Designing a minibinder against PhoU

The target was the phosphate-specific transport system accessory protein PhoU, from Atribacterota.

Target sequence: MEIIRERFTQQLKELEEDLLNMTHTAAKMLQMSIESLKERNIEKAEEAIALDDVVDDFNFKIEEKCLSLIALQQPVAKDLRVIAAILKVITDVERIGDYSVDIAKFSIRLAEKPLFKPLIDVPKMADLVRKMLEEAITALVQRDLTIVQKVVEADDQVDALYRSVHEEVVEHIEKDPSVTRQAIWILMIARYLERVGDHITNIAERVYYMETGELIELHQ

Starting binder: VEELREEVELYGEILEYLREAIRAVRGRNPELYRWYRRRYRRVLRHYREARRELERAIEEARQ

Predicted structure:
Amino acid sequence: MEIIRERFTQQLKELEEDLLNMTHTAAKMLQMSIESLKERNIEKAEEAIALDDVVDDFNFKIEEKCLSLIALQQPVAKDLRVIAAILKVITDVERIGDYSVDIAKFSIRLAEKPLFKPLIDVPKMADLVRKMLEEAITALVQRDLTIVQKVVEADDQVDALYRSVHEEVVEHIEKDPSVTRQAIWILMIARYLERVGDHITNIAERVYYMETGELIELHQ
Amino acid sequence: VEELREEVELYGEILEYLREAIRAVRGRNPELYRWYRRRYRRVLRHYREARRELERAIEEARQ
Repeated sequence: MEIIRERFTQQLKELEEDLLNMTHTAAKMLQMSIESLKERNIEKAEEAIALDDVVDDFNFKIEEKCLSLIALQQPVAKDLRVIAAILKVITDVERIGDYSVDIAKFSIRLAEKPLFKPLIDVPKMADLVRKMLEEAITALVQRDLTIVQKVVEADDQVDALYRSVHEEVVEHIEKDPSVTRQAIWILMIARYLERVGDHITNIAERVYYMETGELIELHQ
Repeated sequence: VEELREEVELYGEILEYLREAIRAVRGRNPELYRWYRRRYRRVLRHYREARRELERAIEEARQ
């Protein structure tokens, strides 16, 4: 009896460690995608894209462990809630990896010509969502409900930065229509970063659900 | 009774996840399809057991 519970507790700990590692990889992809854009470094963008295989491998591994634990060990309600939450959360982390790939692909396109202006708000958005992601998964592992307020505050900042990028892009296009293609690609990158924030909000909702049994809606 | 109700809801969500996963791999990956199907059947058994326990607990509370 006690040995079986110790083995299950260890398996849950390993599952949470795998989730943390998956998250660190996705956060690294996001960071590299924006660094490649700032440095105009195509090789770094290609490295970020290649890391998606690592995120995909974690996604499969964690999914497999979650479903096996649920199906074969029939965990008690508290533990079942945690495993179900992790199973949902890996979808959001995988989506963040997908957006990082998309950003890296735009970075490669943008490297063909000089930027019409320095990037300021896009890197700020990236740093913010990267920190939000890492904090949200850490809070999930630590069962820390204070993440809910932090995510709401950070998402408001991401939204404000997105609006700033949008206004700036419009102004530049109006002054010089020749920058239109590049400006639109920069705006698309900003939109993807804002959507990364949405996925992190989903993670925070799951942290709240794990502890309270209630699913709240933090969007909007 | 509340814990049993939560278990039923959680197993229901996991079954939906598995149904979508099965749908996505059908005709594309036979090994993964069979793997998801095996997990689905086991979770379905757990769901049915939890539902029976919930129904039993509700009936006992009435008496």

All structures and effects on binding described here were computed, and none was measured.

The first candidate made the binder edits Glu3→Ile/Tyr11→Met/Glu13→Lys/Arg39→His. In the first helix, Glu3 grazed the target's Ala77, Tyr11 lay against Ile70 and Leu80, and Glu13 brushed Arg206. In the second, Arg39 touched Leu67 and hydrogen-bonded to Ser68. The predicted effect was strongly negative. No reliable pose emerged, leaving the cause unclear.

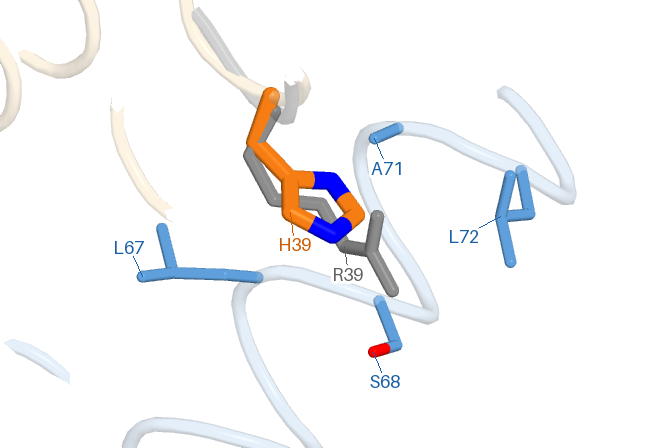
Arg39→His overlaid on the earlier pose, with the old side chain gray, the new one orange, and target Leu67, Ser68, Ala71 and Leu72 blue. In every panel, a dashed line is a polar contact in that particular model; a bond that most other predictions lack is treated as absent in the text.

Again from the starting design came Tyr11→Phe/Tyr17→Phe/Arg39→Val/Val43→Ile. Besides revisiting Tyr11 and Arg39, this changed Tyr17, which hydrogen-bonded to the target's Glu63 and touched Leu87, and Val43, which rested on Ala71. It was a much poorer predicted binder. Packing survived, and Ile43 also reached Ile70, but the hydrogen bonds to Glu63 and Ser68 from positions 17 and 39 vanished. Losing Tyr17's hydroxyl beside a carboxylate may have been costly.

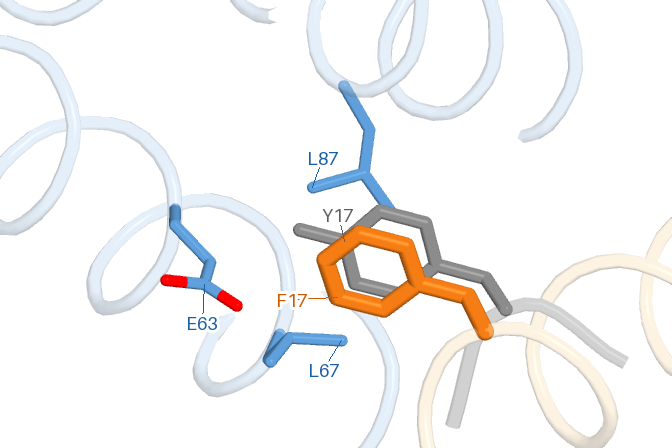
Tyr17→Phe with target Glu63, Leu67 and Leu87.

Glu3→Lys reversed a charge that only skimmed the target's Ala77. This was predicted to be neutral. Lysine made the same glancing contact, probably too peripheral for charge to matter.

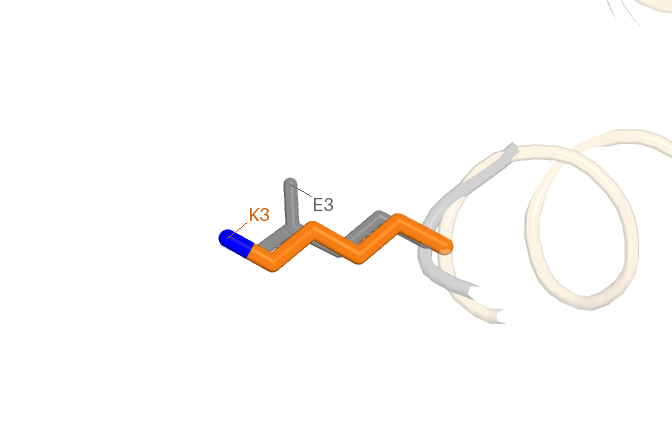
Glu3→Lys, with no target residue close enough to draw.

Next was Leu10→Ala/His46→Gln. Leu10 sat against the target's Leu80, Arg81 and Tyr209, while His46 touched Gln74 and hydrogen-bonded to the Ala71 backbone. Predicted affinity hardly moved, and the starting design stayed. Ala10 lost Tyr209, Gln46 bonded to the Ile70 backbone instead, and Arg39 let go of Ser68. The binder's Ile14 gained contact with Leu80 and Leu87, perhaps compensating.

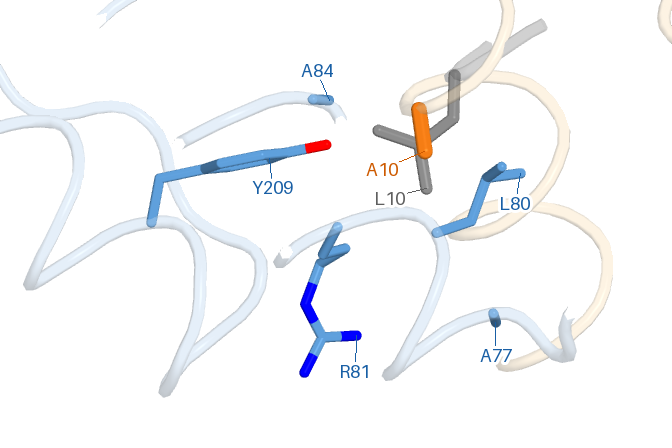
Leu10→Ala with target Ala77, Leu80, Arg81, Ala84 and Tyr209.

Glu7→Leu/Val43→Ile changed the residues resting on the target's Ala77 and Ala71, respectively. The result was a predicted gain, and both edits entered the running best. Leu7 kept the Ala77 contact, Ile43 extended to Ile70, and the binder's Ile14 picked up Leu80. Leucine plausibly suited a nonpolar surface better than a carboxylate did, and isoleucine filled more space, though their contributions could not be separated.

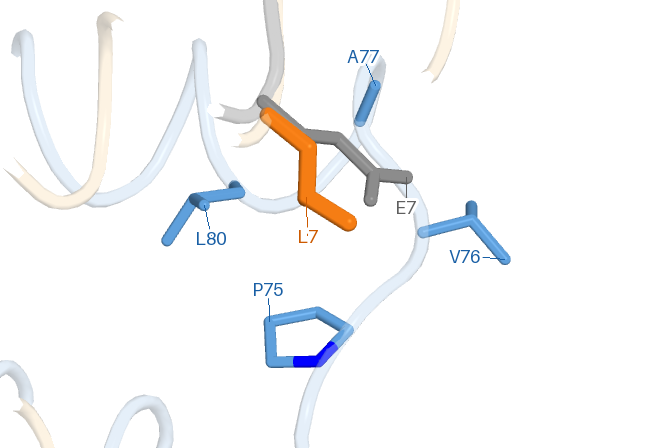
Glu7→Leu with target Pro75, Val76, Ala77 and Leu80.

On that background came Ile14→Val/Tyr17→Ile. Ile14 nestled against the target's Ile70, Leu80 and Ala84, and Tyr17 still bonded to Glu63. The pair was expected to reduce affinity sharply. Val14 touched Ile70 and Leu87, while Ile17 met Leu87 and Lys88 but left Glu63 altogether. Once more, a large predicted loss accompanied removal of that tyrosine's hydrogen bond, a plausible cause.

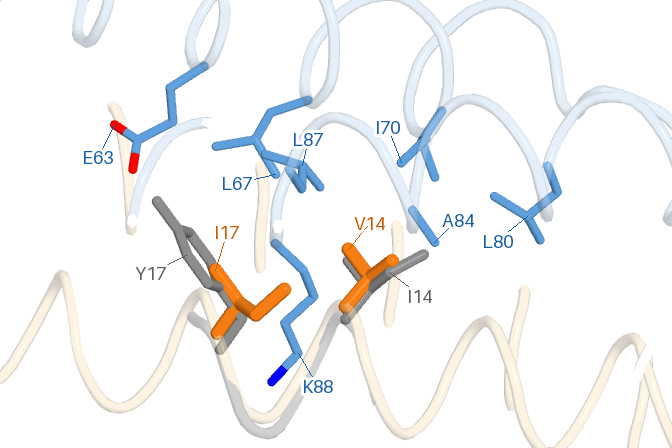
Ile14→Val/Tyr17→Ile with target residues including Glu63, Ile70 and Leu87.

Ile14→Tyr altered the same contact with Ile70, Leu80 and Ala84 on its own. It was predicted to be severely deleterious. The complex could not be modelled with confidence, possibly because a bulky ring with a polar tip did not fit this hydrophobic site.

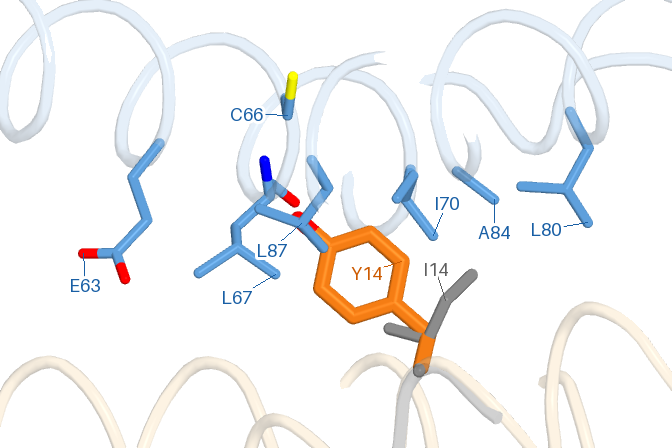
Ile14→Tyr overlaid on the earlier pose, with target residues including Ile70, Leu80 and Ala84.

In Glu3→Val/Tyr11→Trp, the outgoing glutamate touched the target's Ala77, and the tyrosine covered Ile70 and Leu80. This candidate was a poorer predicted binder than the running best. Trp11 added Pro75, but Val3 scarcely reached Ala77, and the binder's His46 lost its packing on Ala71 and bonded to the Ile70 backbone. The larger ring may have nudged the binder out of position.

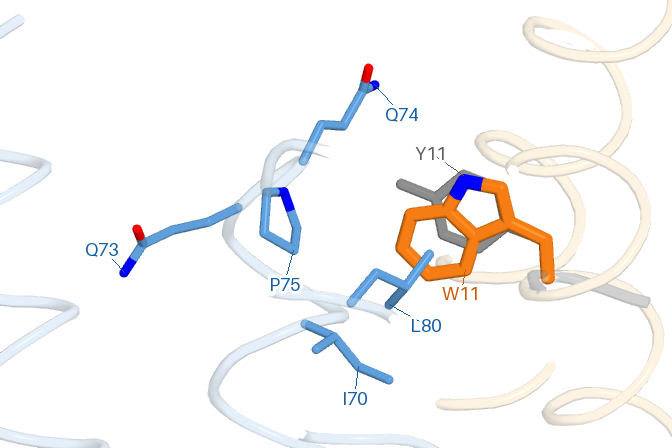
Tyr11→Trp with target Ile70, Gln73, Gln74, Pro75 and Leu80.

Then came Glu13→Val/Leu32→Phe/Trp35→Asn/Ile43→Tyr. Glu13 lay just within reach of the target's Arg206 and Tyr209, Leu32 touched Phe60, Trp35 covered Glu64 and Leu67, and Ile43 met Ile70 and Ala71. A large predicted loss followed. Without a trustworthy pose, crowding by Tyr43 was only one possible explanation.

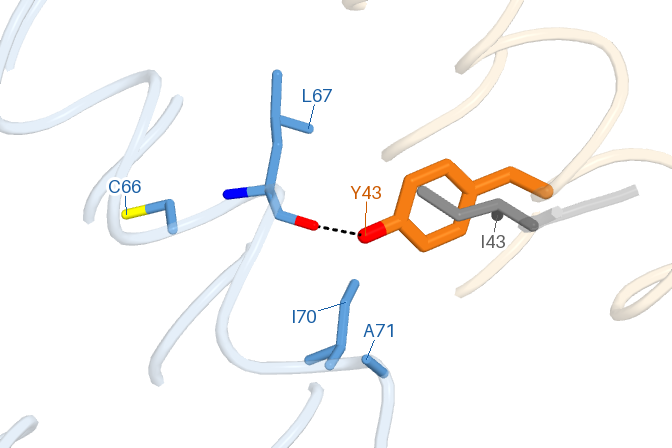
Ile43→Tyr with target Cys66, Leu67, Ile70 and Ala71.

Glu3→Val/Leu7→Phe replaced two residues that leaned on the target's Ala77. The predicted effect was negative. Phe7 spread across Val76, Ala77 and Leu80, while Val3 made no lasting contact and the binder's Ile14 lost Leu80. The ring may have displaced its neighbour, although Val3, present in an earlier predicted loss, could also have contributed.

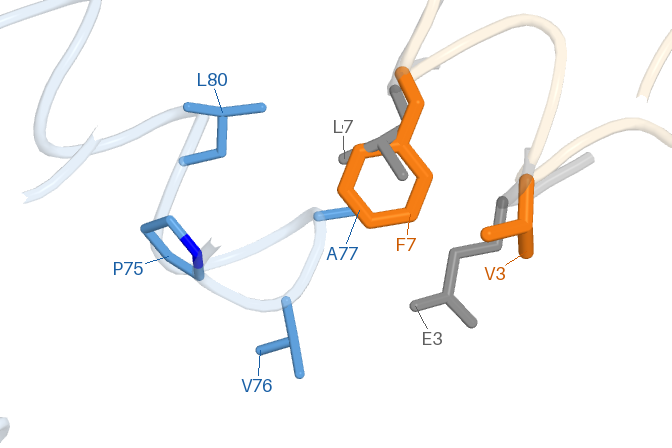
Glu3→Val/Leu7→Phe with target Pro75, Val76, Ala77 and Leu80.

Arg39→Tyr exchanged the residue that lay on the target's Leu67 and hydrogen-bonded to Ser68. This single edit was expected to enhance affinity and joined the running best. Tyr39 gave up the hydrogen bond but packed across Leu67, Ser68 and Ala71, and the binder's Trp35 gained Phe60. A broad ring probably covered this stretch of helix better than a flexible, charged chain.

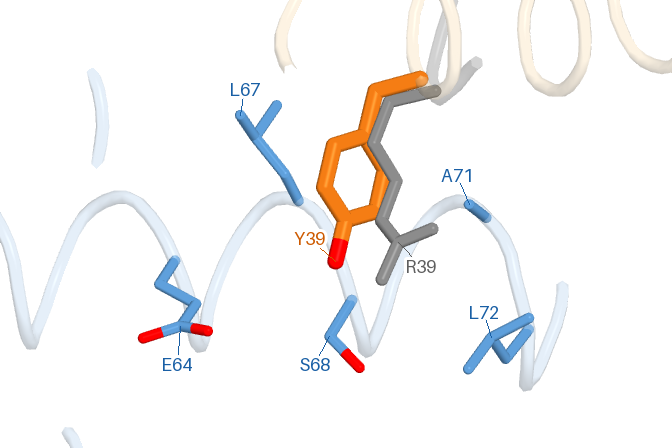
Arg39→Tyr with target Glu64, Leu67, Ser68, Ala71 and Leu72.

The following candidate was Leu10→Val/Tyr17→Arg/Tyr36→Ser/Tyr39→Glu. Leu10 touched the target's Leu80, Arg81 and Tyr209, Tyr17 and Tyr36 both hydrogen-bonded to Glu63, and Tyr39 spanned Leu67, Ser68 and Ala71. These edits were predicted to be highly deleterious. No dependable pose was found. Removing the tyrosines together likely stripped away both packing and polar anchoring.

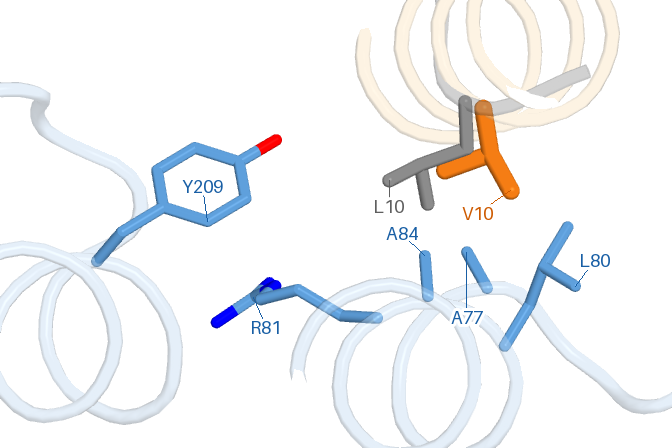
Leu10→Val overlaid on the earlier pose, with target residues including Leu80, Arg81 and Tyr209.

Glu3→Lys returned on the updated running best, where Glu3 lightly touched the target's Ala77. Predicted binding was essentially unchanged. Lysine again only grazed Ala77, consistent with a position at the rim.

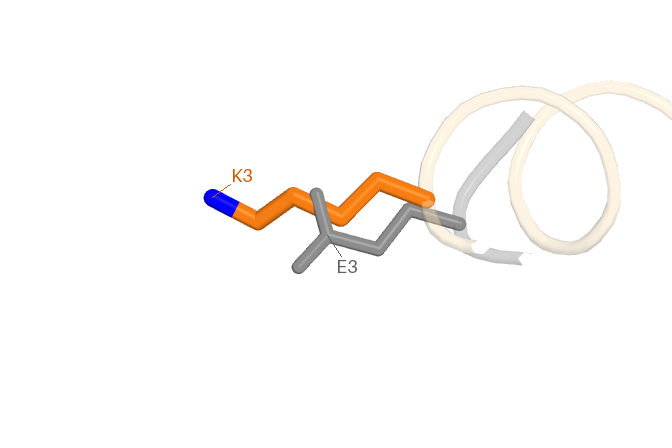
Glu3→Lys, with no target residue near enough to show.

Glu9→Arg/Ile14→Val/Trp35→Arg/Glu53→Arg combined two kinds of position. Glu9 and Glu53 had no steady partners, whereas Ile14 touched the target's Ile70, Leu80 and Ala84, and Trp35 covered Phe60, Glu64 and Leu67. This was a better predicted binder and became the running best.

Arg9 lay against the target's Tyr209 and hydrogen-bonded to it. Arg35 formed a salt bridge with Glu64, which the binder's Tyr36 and Tyr39 now also touched, the latter with a hydrogen bond. Val14 kept only Ile70, and Arg53 stayed free. The new polar pairings may explain the predicted gain, though no edit was isolated. Valine's acceptance here also pointed toward Tyr17→Ile as the likelier trouble in their earlier pairing.

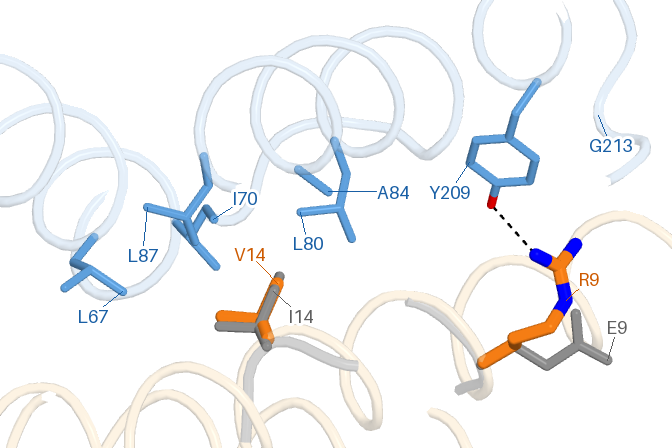
Glu9→Arg/Ile14→Val with target residues including Ile70, Leu80 and Tyr209.

Arg9→Gln replaced the arginine that packed and hydrogen-bonded against the target's Tyr209. The predicted effect was negligible, so Arg9 stayed. Gln9 held no stable contact, but the binder's Glu6 took up a hydrogen bond to Tyr209. Arg9 therefore seemed dispensable, perhaps because a neighbour could substitute.

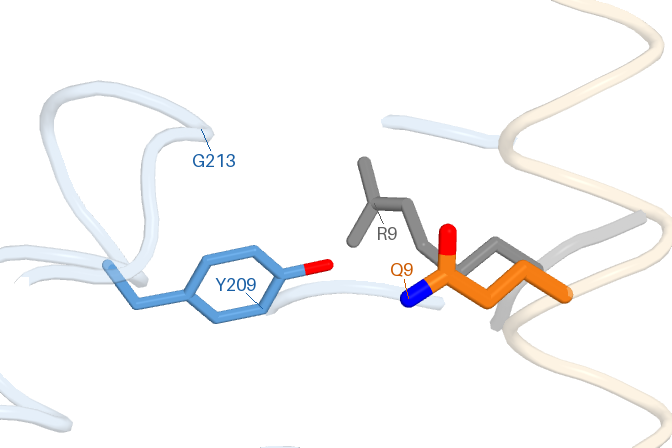
Arg9→Gln with target Tyr209 and Gly213.

The overall best carried Glu7→Leu/Glu9→Arg/Ile14→Val/Trp35→Arg/Arg39→Tyr/Val43→Ile/Glu53→Arg. It was a far better predicted binder than the start, with a confidently modelled interface.

Final binder: VEELRELVRLYGEVLEYLREAIRAVRGRNPELYRRYRRYYRRILRHYREARRRLERAIEEARQ

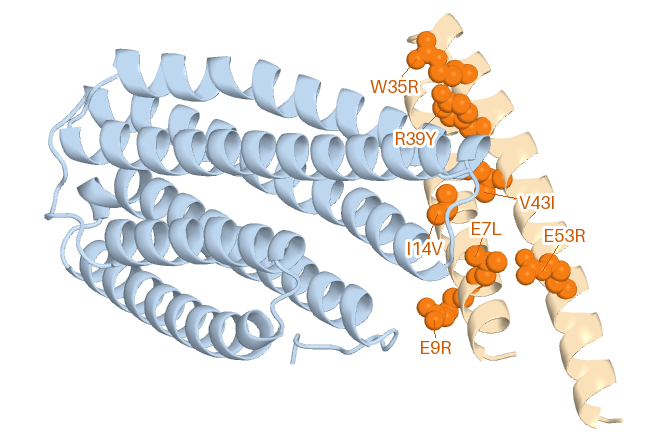
The final complex, with the target pale blue, the binder pale orange, and side chains that differ from the start as orange spheres.

What did this target want? The predictions favored covering its Leu67, Ile70, Ala71, Ala77 and Leu80 with well-fitted nonpolar groups: leucine at binder position 7, a modest aliphatic residue at 14, isoleucine at 43, and tyrosines at 11 and 39. Tyrosine at 39 had the clearest support, having been tested alone.

They also favored partners for the target's acids, with Tyr17 and Tyr36 bonding to Glu63, and Arg35 and Tyr39 to Glu64. The binder's Glu6 and Glu13 paired with Arg81 and Arg206, and His46 with Gln74 and the Ala71 backbone. Position 3 accepted either charge, and position 9 accepted glutamine.

The predictions argued against tyrosine at 14 and, from combined edits only, against replacing Tyr17, valine at 3, tryptophan at 11, and aromatic rings at 7 or 43. Touching more of the target did not by itself improve predicted binding.